A minibinder against a Bacillota HNH endonuclease

The starting design is a helical minibinder of 68 residues that lays its first, second and fourth helices against a helix and adjoining loops of its target, an HNH endonuclease from Bacillota, possibly represented by just one domain. All structures and binding outcomes here are computed predictions, not measurements.

Target sequence: MENPLHGETTEYNDNRVSLYVGQNGKCSITGEQLQISNMETHHKVSRKDGGKDEYKNLTLIILDIHKLIHAVTEEVVQKYMNKVRKFIDAKNLIKLNKLRNLVGNCELYID

Starting design: NESAFDLLRETLSDAEYARFRKRILRAMKKYFRRLQSGESREEAEEIFGEFKSPEERAVLYEVAAAFQ

Predicted starting complex, target first:
Amino acid sequence: MENPLHGETTEYNDNRVSLYVGQNGKCSITGEQLQISNMETHHKVSRKDGGKDEYKNLTLIILDIHKLIHAVTEEVVQKYMNKVRKFIDAKNLIKLNKLRNLVGNCELYID
Amino acid sequence: NESAFDLLRETLSDAEYARFRKRILRAMKKYFRRLQSGESREEAEEIFGEFKSPEERAVLYEVAAAFQ
């Protein structure tokens, strides 16, 4: 049986546990409960772009937010925004757009 | 949206909750390291015995389940 932490550094795994506890088990953007089925560990600056596994470069988010961070077409943006819309007030939109800017994507707006 | 964390926070002062978060973080890191070393979940869960209340243990089990 595979350990879901298999193949990762002790630092990365320790930081993911630290984030989970620090976020009170909730998505950092929407405040929704994180579960194994919907939890993503997101690098704010990607590993490809030189980002490391340090605590401050990581955040835990739900899958739908992860998709929304990387979404570039209007269709995909609307699909995932509709799924999370009720959790996206002005404060959370600012947080989401900071993560989008870090990956080179345009800011999103709520009507 | 009530998590095990939320339910426990309702019973603790801010200072008590901050101490709990430090305690649980230390315990859960040890727990996962024991799993990575090959211990069964039952063996590693012996660490949870130092937590006295069902509310505290519920948080431990939530964290354990999140990284299954």
């Amino acid at each position: 049986m595979e350990n879901p932490l298999h193949g990762e550094t002790t630092e990365y795994n320790d930081n993911r546990v630290s984030l989970y506890v620090g976020q009170n088990g909730k998505c950092s953007i929407t405040g929704e409960q994180l579960q194994i089925s919907n939890m993503e560990t997101h690098h704010k600056v990607s590993r490809k772009d030189g980002g490391k596994d340090e605590y401050k470069n990581l955040t835990l988010i739900i899958l739908d937010i992860h998709k929304l961070i990387h979404a570039v077409t209007e269709e995909v943006v609307q699909k995932y925004m509709n799924k999370v819309r009720k959790f996206i007030d002005a404060k959370n939109l600012i947080k989401l757009n900071k993560l989008r800017n870090l990956v080179g994507n345009c800011e999103l707006y709520i009507d | 949206n009530e998590s095990a964390f939320d339910l426990l926070r309702e019973t603790l002062s801010d200072a008590e909750y901050a101490r709990f978060r430090k305690r649980i973080l230390r315990a859960m890191k040890k727990y996962f390291r024991r799993l990575q070393s090959g211990e069964s979940r039952e063996e590693a869960e012996e660490i949870f015995g130092e937590f006295k209340s069902p509310e505290e243990r519920a948080v431990l089990y939530e964290v354990a389940a999140a990284f299954q």

Target residues are always labelled as such; all others belong to the binder. F5, E62, V63, A66 and F67 surround target Y20, while L25, F32 and F67 cover target V17. Y17 and R21 supply hydrogen bonds, and salt bridges join D6 to target K26 and R33 to target D14. Each candidate is made from the incumbent, the best design so far, and its mutations carry forward only if it outperforms that design.

The first candidate is R21->Q + M28->W + K29->A. R21 touches target V21 and hydrogen-bonds to the backbone of target G22, M28 grazes target V17, and K29 rests against target D14. The candidate underperforms in silico. Q21 bonds to target V21 and N24, and W28 covers target V17, but A29 makes no lasting contact and R33 loses its salt bridge. Weaker engagement of target D14 may outweigh the gains.

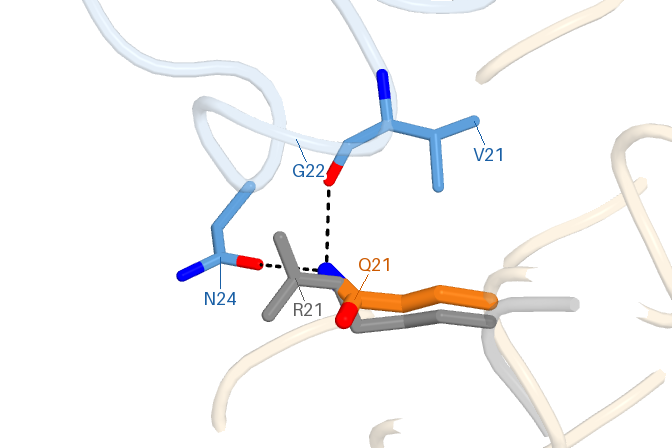
R21->Q beside target V21, G22 and N24, with the old side chain gray, the new one orange and target residues blue. The close-ups each come from a single predicted structure, whose polar contacts are dashed; some don't hold up in repeat predictions, and the text doesn't count them.

L35->A shortens a second-helix residue with no stable target contact. The computed outcome is essentially unchanged. Alanine makes no contact either, suggesting that the interface asks little of this position.

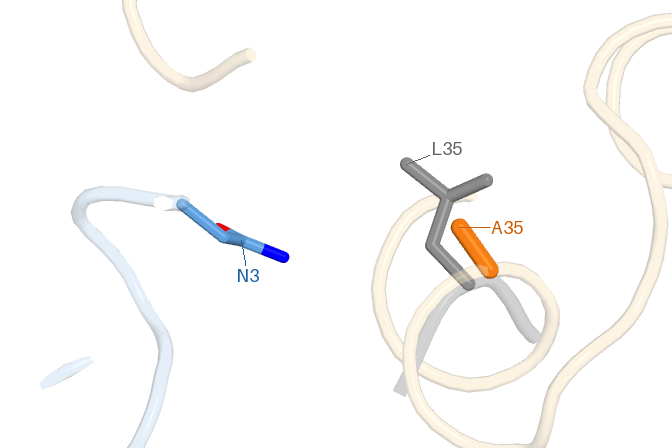
L35->A, shown with target N3.

L25->T replaces a leucine lying against target V17 and S18. It outperforms the incumbent in silico and is carried forward. T25 stays against target S18, while Y17 gains contact with target N24, R21 bonds to that same residue, and K29 reaches target V17. The smaller side chain may let its neighbors on the helix settle closer.

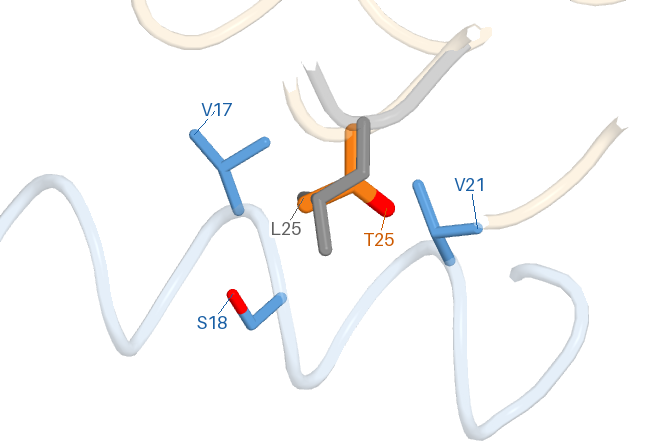
L25->T facing target V17, S18 and V21.

Next comes F5->I + K29->L + E62->A. F5 spans target Y20, V21, N24 and G25; K29 touches target D14 and V17 and bonds to target S18; E62 bonds to target Y20 and Q33. In silico, the combination underperforms by a wide margin. I5 retains only target N24, and the hydrogen bonds from positions 29 and 62 vanish, as do some from R21. Losing both aromatic coverage and polar contacts is a plausible cause.

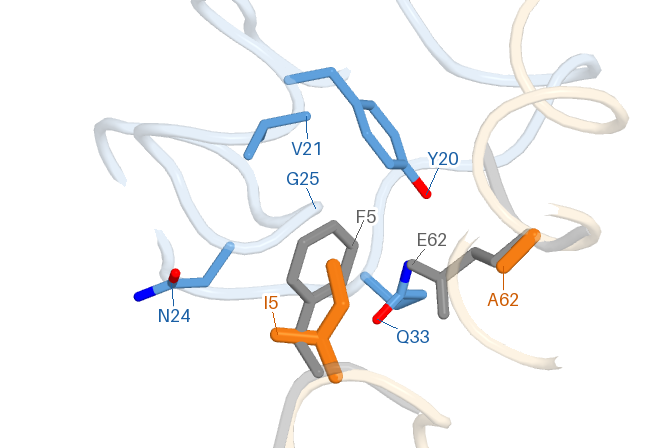
F5->I and E62->A around target Y20, V21, N24 and Q33.

K29->Y + F32->I + F67->Y alters three neighbors of target V17. F32 also touches target L5, and F67 meets target L5, R16, Y20 and M39. This candidate underperforms in silico. Y29 keeps lysine's partners, and I32 trades target L5 for target N13. Y67 bonds to the backbone of target N13 and V17 but leaves target Y20 and M39, so its hydroxyl may draw the ring away from useful nonpolar contact.

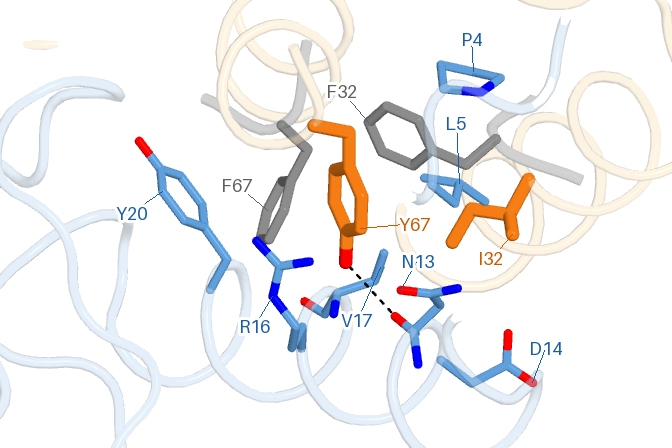
F67->Y and F32->I near target L5, N13, V17 and Y20.

T11->L changes a first-helix residue lacking any steady target partner. The prediction is level with the incumbent, probably because leucine also stays outside the interface.

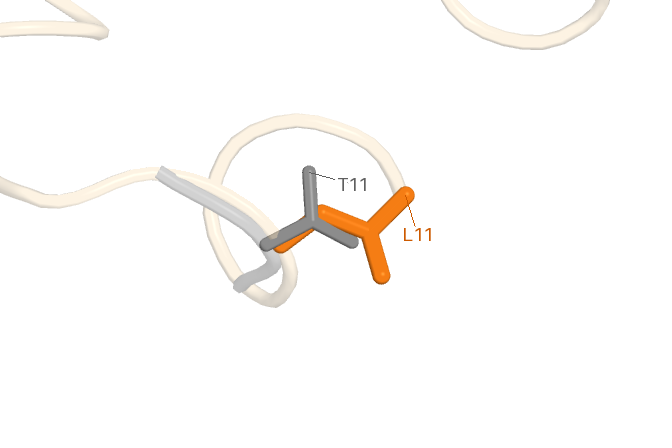
T11->L, with no target residue close enough to draw.

E62->R reverses the charge of the residue bonded to target Y20 and Q33. The result is a near tie in silico. R62 only brushes target Y20, L34 and Q35, which suggests that glutamate's hydrogen bonds are dispensable.

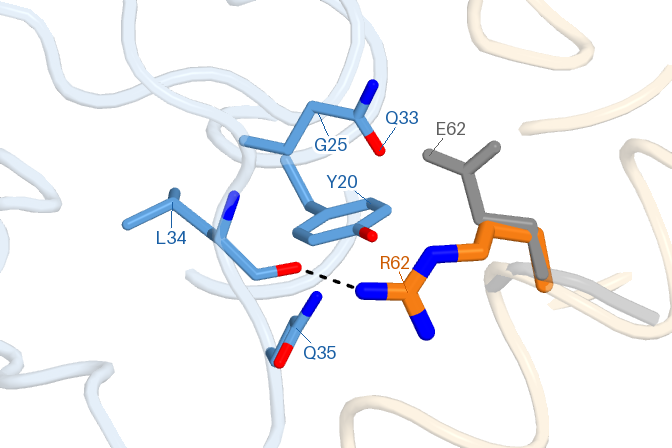
E62->R with target Y20, Q33, L34 and Q35.

F5->H + K29->R + A66->K replaces two residues against target Y20 and the lysine bonded to target S18. It underperforms heavily in silico. R29 bonds to target S18 and the backbone of target D14, and K66 to the backbone of target L34, but H5 keeps only target N24, and R21 and E62 lose bonds. Reduced coverage at position 5 and crowding at position 66 could both contribute.

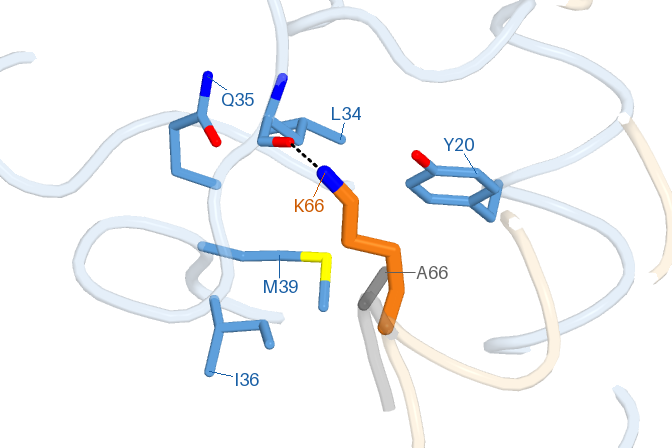
A66->K among target Y20, L34, I36 and M39.

A66->L enlarges the alanine against target Y20, with no other mutation. The candidate greatly underperforms the incumbent in silico. L66 additionally reaches target Q35, I36 and M39, yet F67 loses target V17. The extra bulk probably disturbs the seating of the fourth helix: more contacts need not mean a better fit.

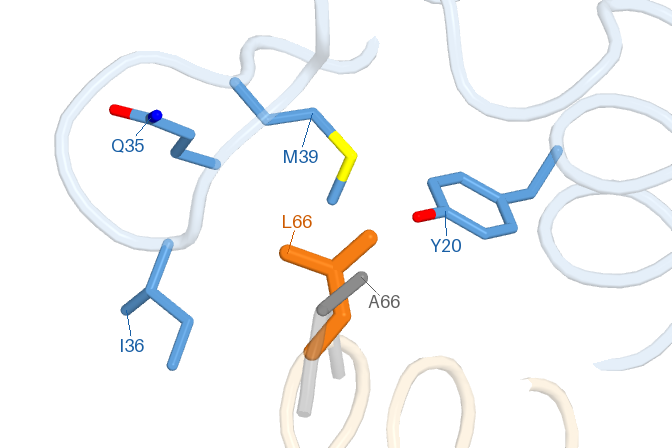
A66->L beside target Y20, Q35, I36 and M39.

In R21->K + F51->L + F67->L, the original arginine bonds to target V21, G22 and N24, F51 lies in a loop without steady target contact, and F67 occupies the patch between target V17 and M39. Computed performance holds steady. K21 keeps the bonds to target V21 and N24, and L67 gives up only target L5. New contacts from M28, R33 and L35 may offset the losses.

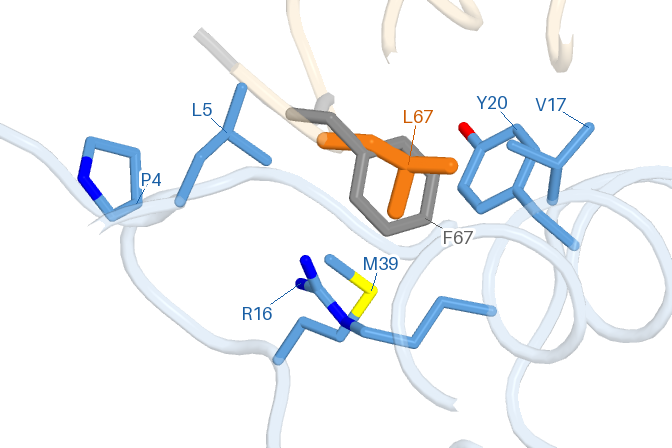
F67->L near target L5, R16, V17, Y20 and M39.

F67->M puts a flexible chain in place of the ring on that same patch. It roughly matches the incumbent in silico. M67 retains target R16, V17, Y20 and M39, so nonpolar coverage seems to matter more here than aromaticity.

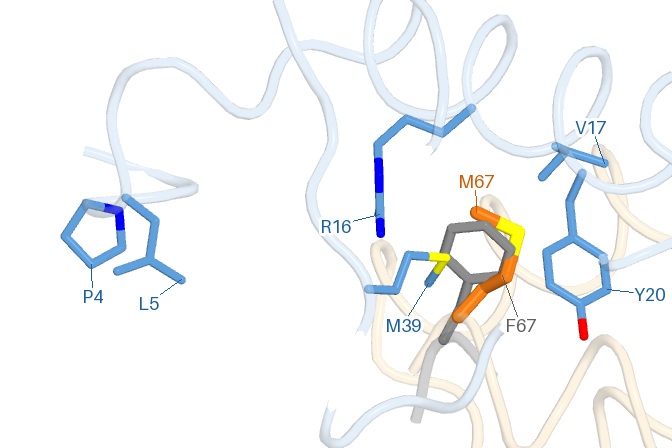
F67->M facing target R16, V17, Y20 and M39.

A65->Y enlarges a residue that just grazes target I36. No clear difference emerges in the prediction. Tyrosine makes the same glancing contact, presumably directing its bulk away from the interface.

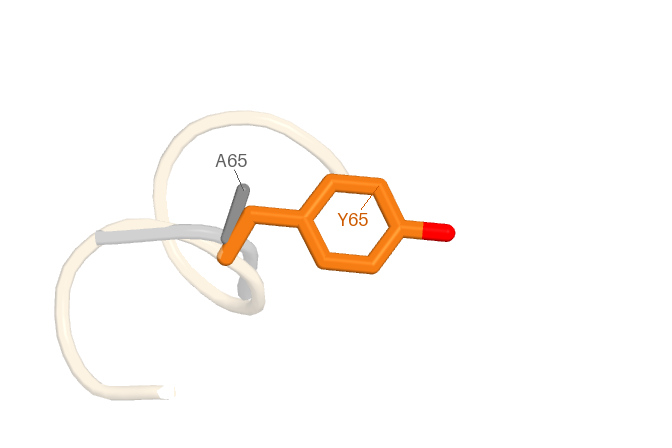
A65->Y, with no target residue near enough to show.

R21->K + I24->V + F67->L revisits the arginine bonded to target V21, G22 and N24 and the ring over target V17, and also shortens an isoleucine against target V21. In silico it outperforms the incumbent, and all three mutations are kept. K21 and L67 behave as before, V24 eases away from target V21, M28 meets target V17, and Q36 bonds to the backbone of target E8. Less bulk at position 24 may help seat the helix, although the earlier, similar candidate also carried F51->L, so valine's effect is not isolated.

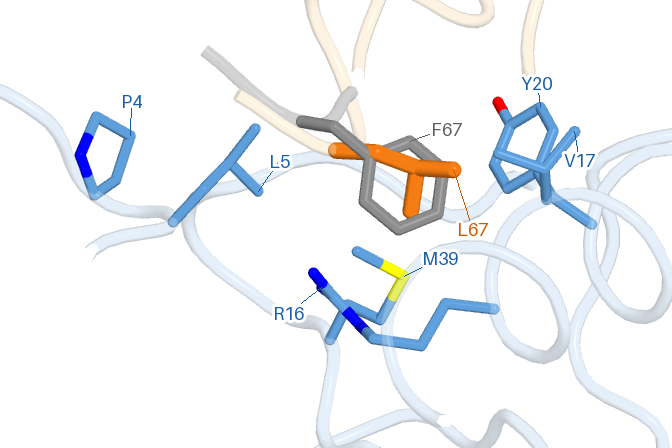
F67->L amid target R16, V17, Y20 and M39.

E2->K + K21->D + F32->K changes three charges. E2 brushes target Q33, K21 bonds to target V21 and N24, and F32 covers target L5 and V17. The candidate underperforms severely in silico. K2 has no steady partner, and D21 loses lysine's hydrogen bonds, as expected of a carboxylate with no hydrogen to donate. K32 sits near target R16, where like charges probably repel.

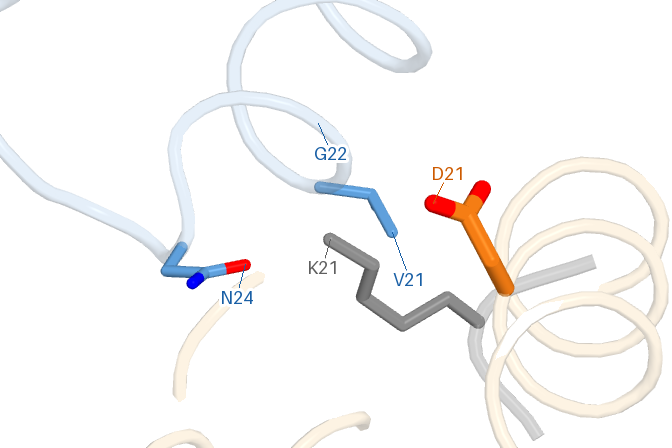
K21->D beside target V21, G22 and N24.

T25->W places a large ring where threonine now only skims target V17, S18 and V21. This mutation underperforms in silico. W25 presses against target V17 and bonds to target S18, while K29 loses its own bond to that serine. Together with the leucine comparison, this suggests that position 25 suits a small residue.

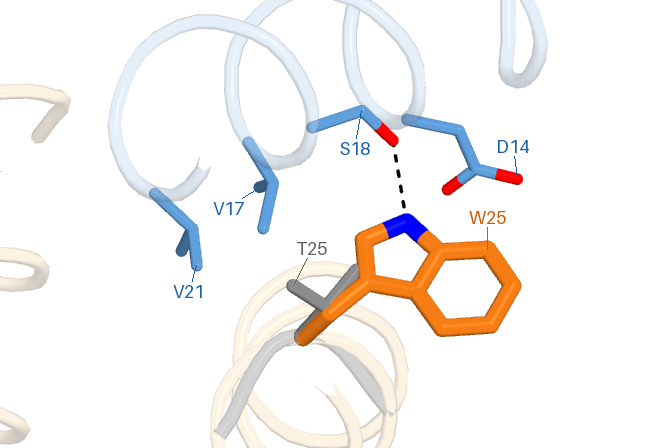
T25->W facing target D14, V17, S18 and V21.

N1->Q + K30->E + E62->Q alters a terminal residue grazing target Q33, a lysine without steady contact, and the glutamate bonded to target Y20 and Q33. The computed standing hardly moves. Q62 keeps the bond to target Y20 and the other two remain peripheral, which probably explains the tolerance.

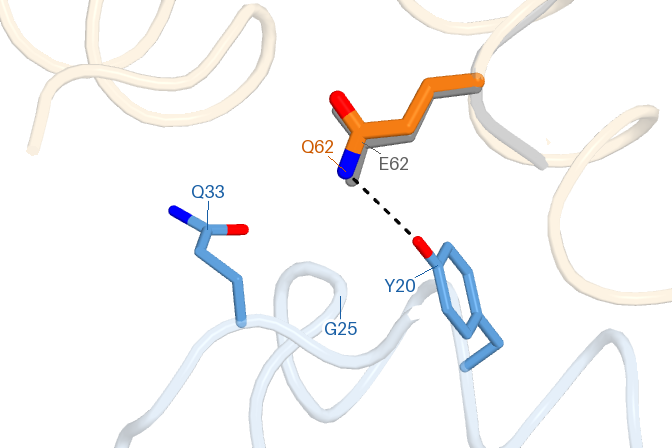
E62->Q with target Y20, G25 and Q33.

E62->I removes that glutamate's capacity to bond to target Y20 and Q33 altogether. Candidate and incumbent are comparable in silico. I62 still leans on target Y20, again suggesting that those bonds add little net benefit.

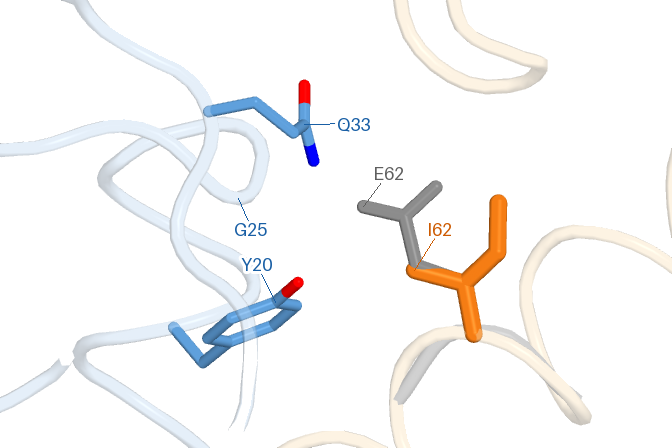
E62->I near target Y20, G25 and Q33.

E2->D shortens the loop residue brushing target Q33. The effect is neutral in silico, plausibly because aspartate preserves both the charge and the faint contact.

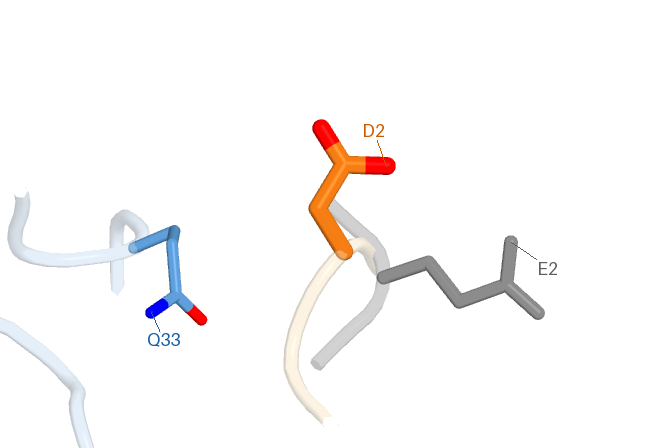
E2->D, shown with target Q33.

A65->V + A66->M + L67->E changes consecutive residues: A65 grazes target I36, A66 meets target Y20, and L67 covers target R16, V17, Y20 and M39. The trio underperforms in silico. V65 stays peripheral, M66 reaches target R16 and M39, and E67 trades its nonpolar contacts for a salt bridge to target R16. The ion pair probably cannot repay the lost coverage and added bulk.

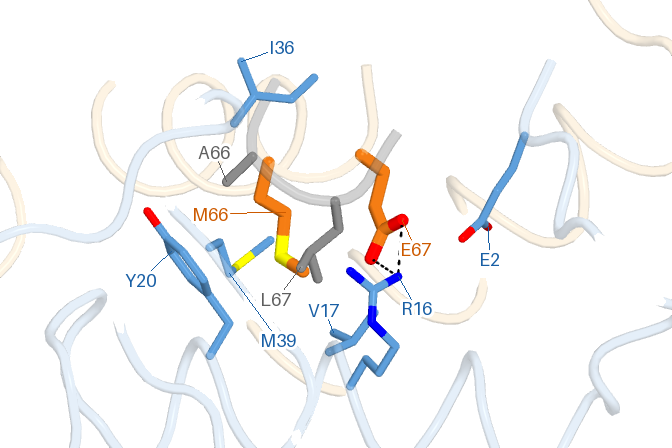
L67->E and A66->M among target R16, V17, Y20 and M39.

The best design overall carries R21->K + I24->V + L25->T + F67->L. It far outperforms the starting design in silico, and its interface is predicted with confidence.

Final design: NESAFDLLRETLSDAEYARFKKRVTRAMKKYFRRLQSGESREEAEEIFGEFKSPEERAVLYEVAAALQ

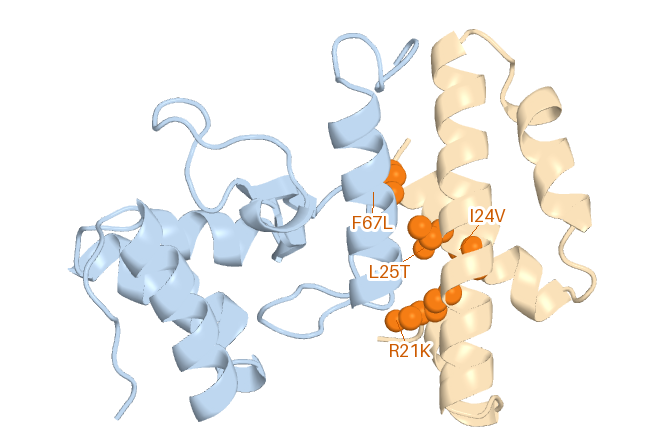
The final complex, with the target pale blue, the binder pale orange and side chains that differ from the start as orange spheres.

The predictions favor a binder that wraps target V17, Y20 and V21 in closely fitted nonpolar side chains. That means leucine, methionine or phenylalanine at position 67 and, apparently, phenylalanine at positions 5 and 32, though those two were changed only in combinations. Small residues matter too: alanine at 66, threonine at 25 and possibly valine at 24. Around this core, the favored designs keep lysine or arginine at 21 to donate hydrogen bonds near target N24, K29 beside target D14 and S18, and the salt bridges from D6 and R33, neither of which was mutated. Position 62 tolerates varied chemistry, and the mutations tried alone at 2, 11, 35 and 65 make little difference. The predictions argue most directly against bulk at 25 and 66 and, more tentatively, against a negative charge at 21, a positive charge at 32 or a polar group at 67.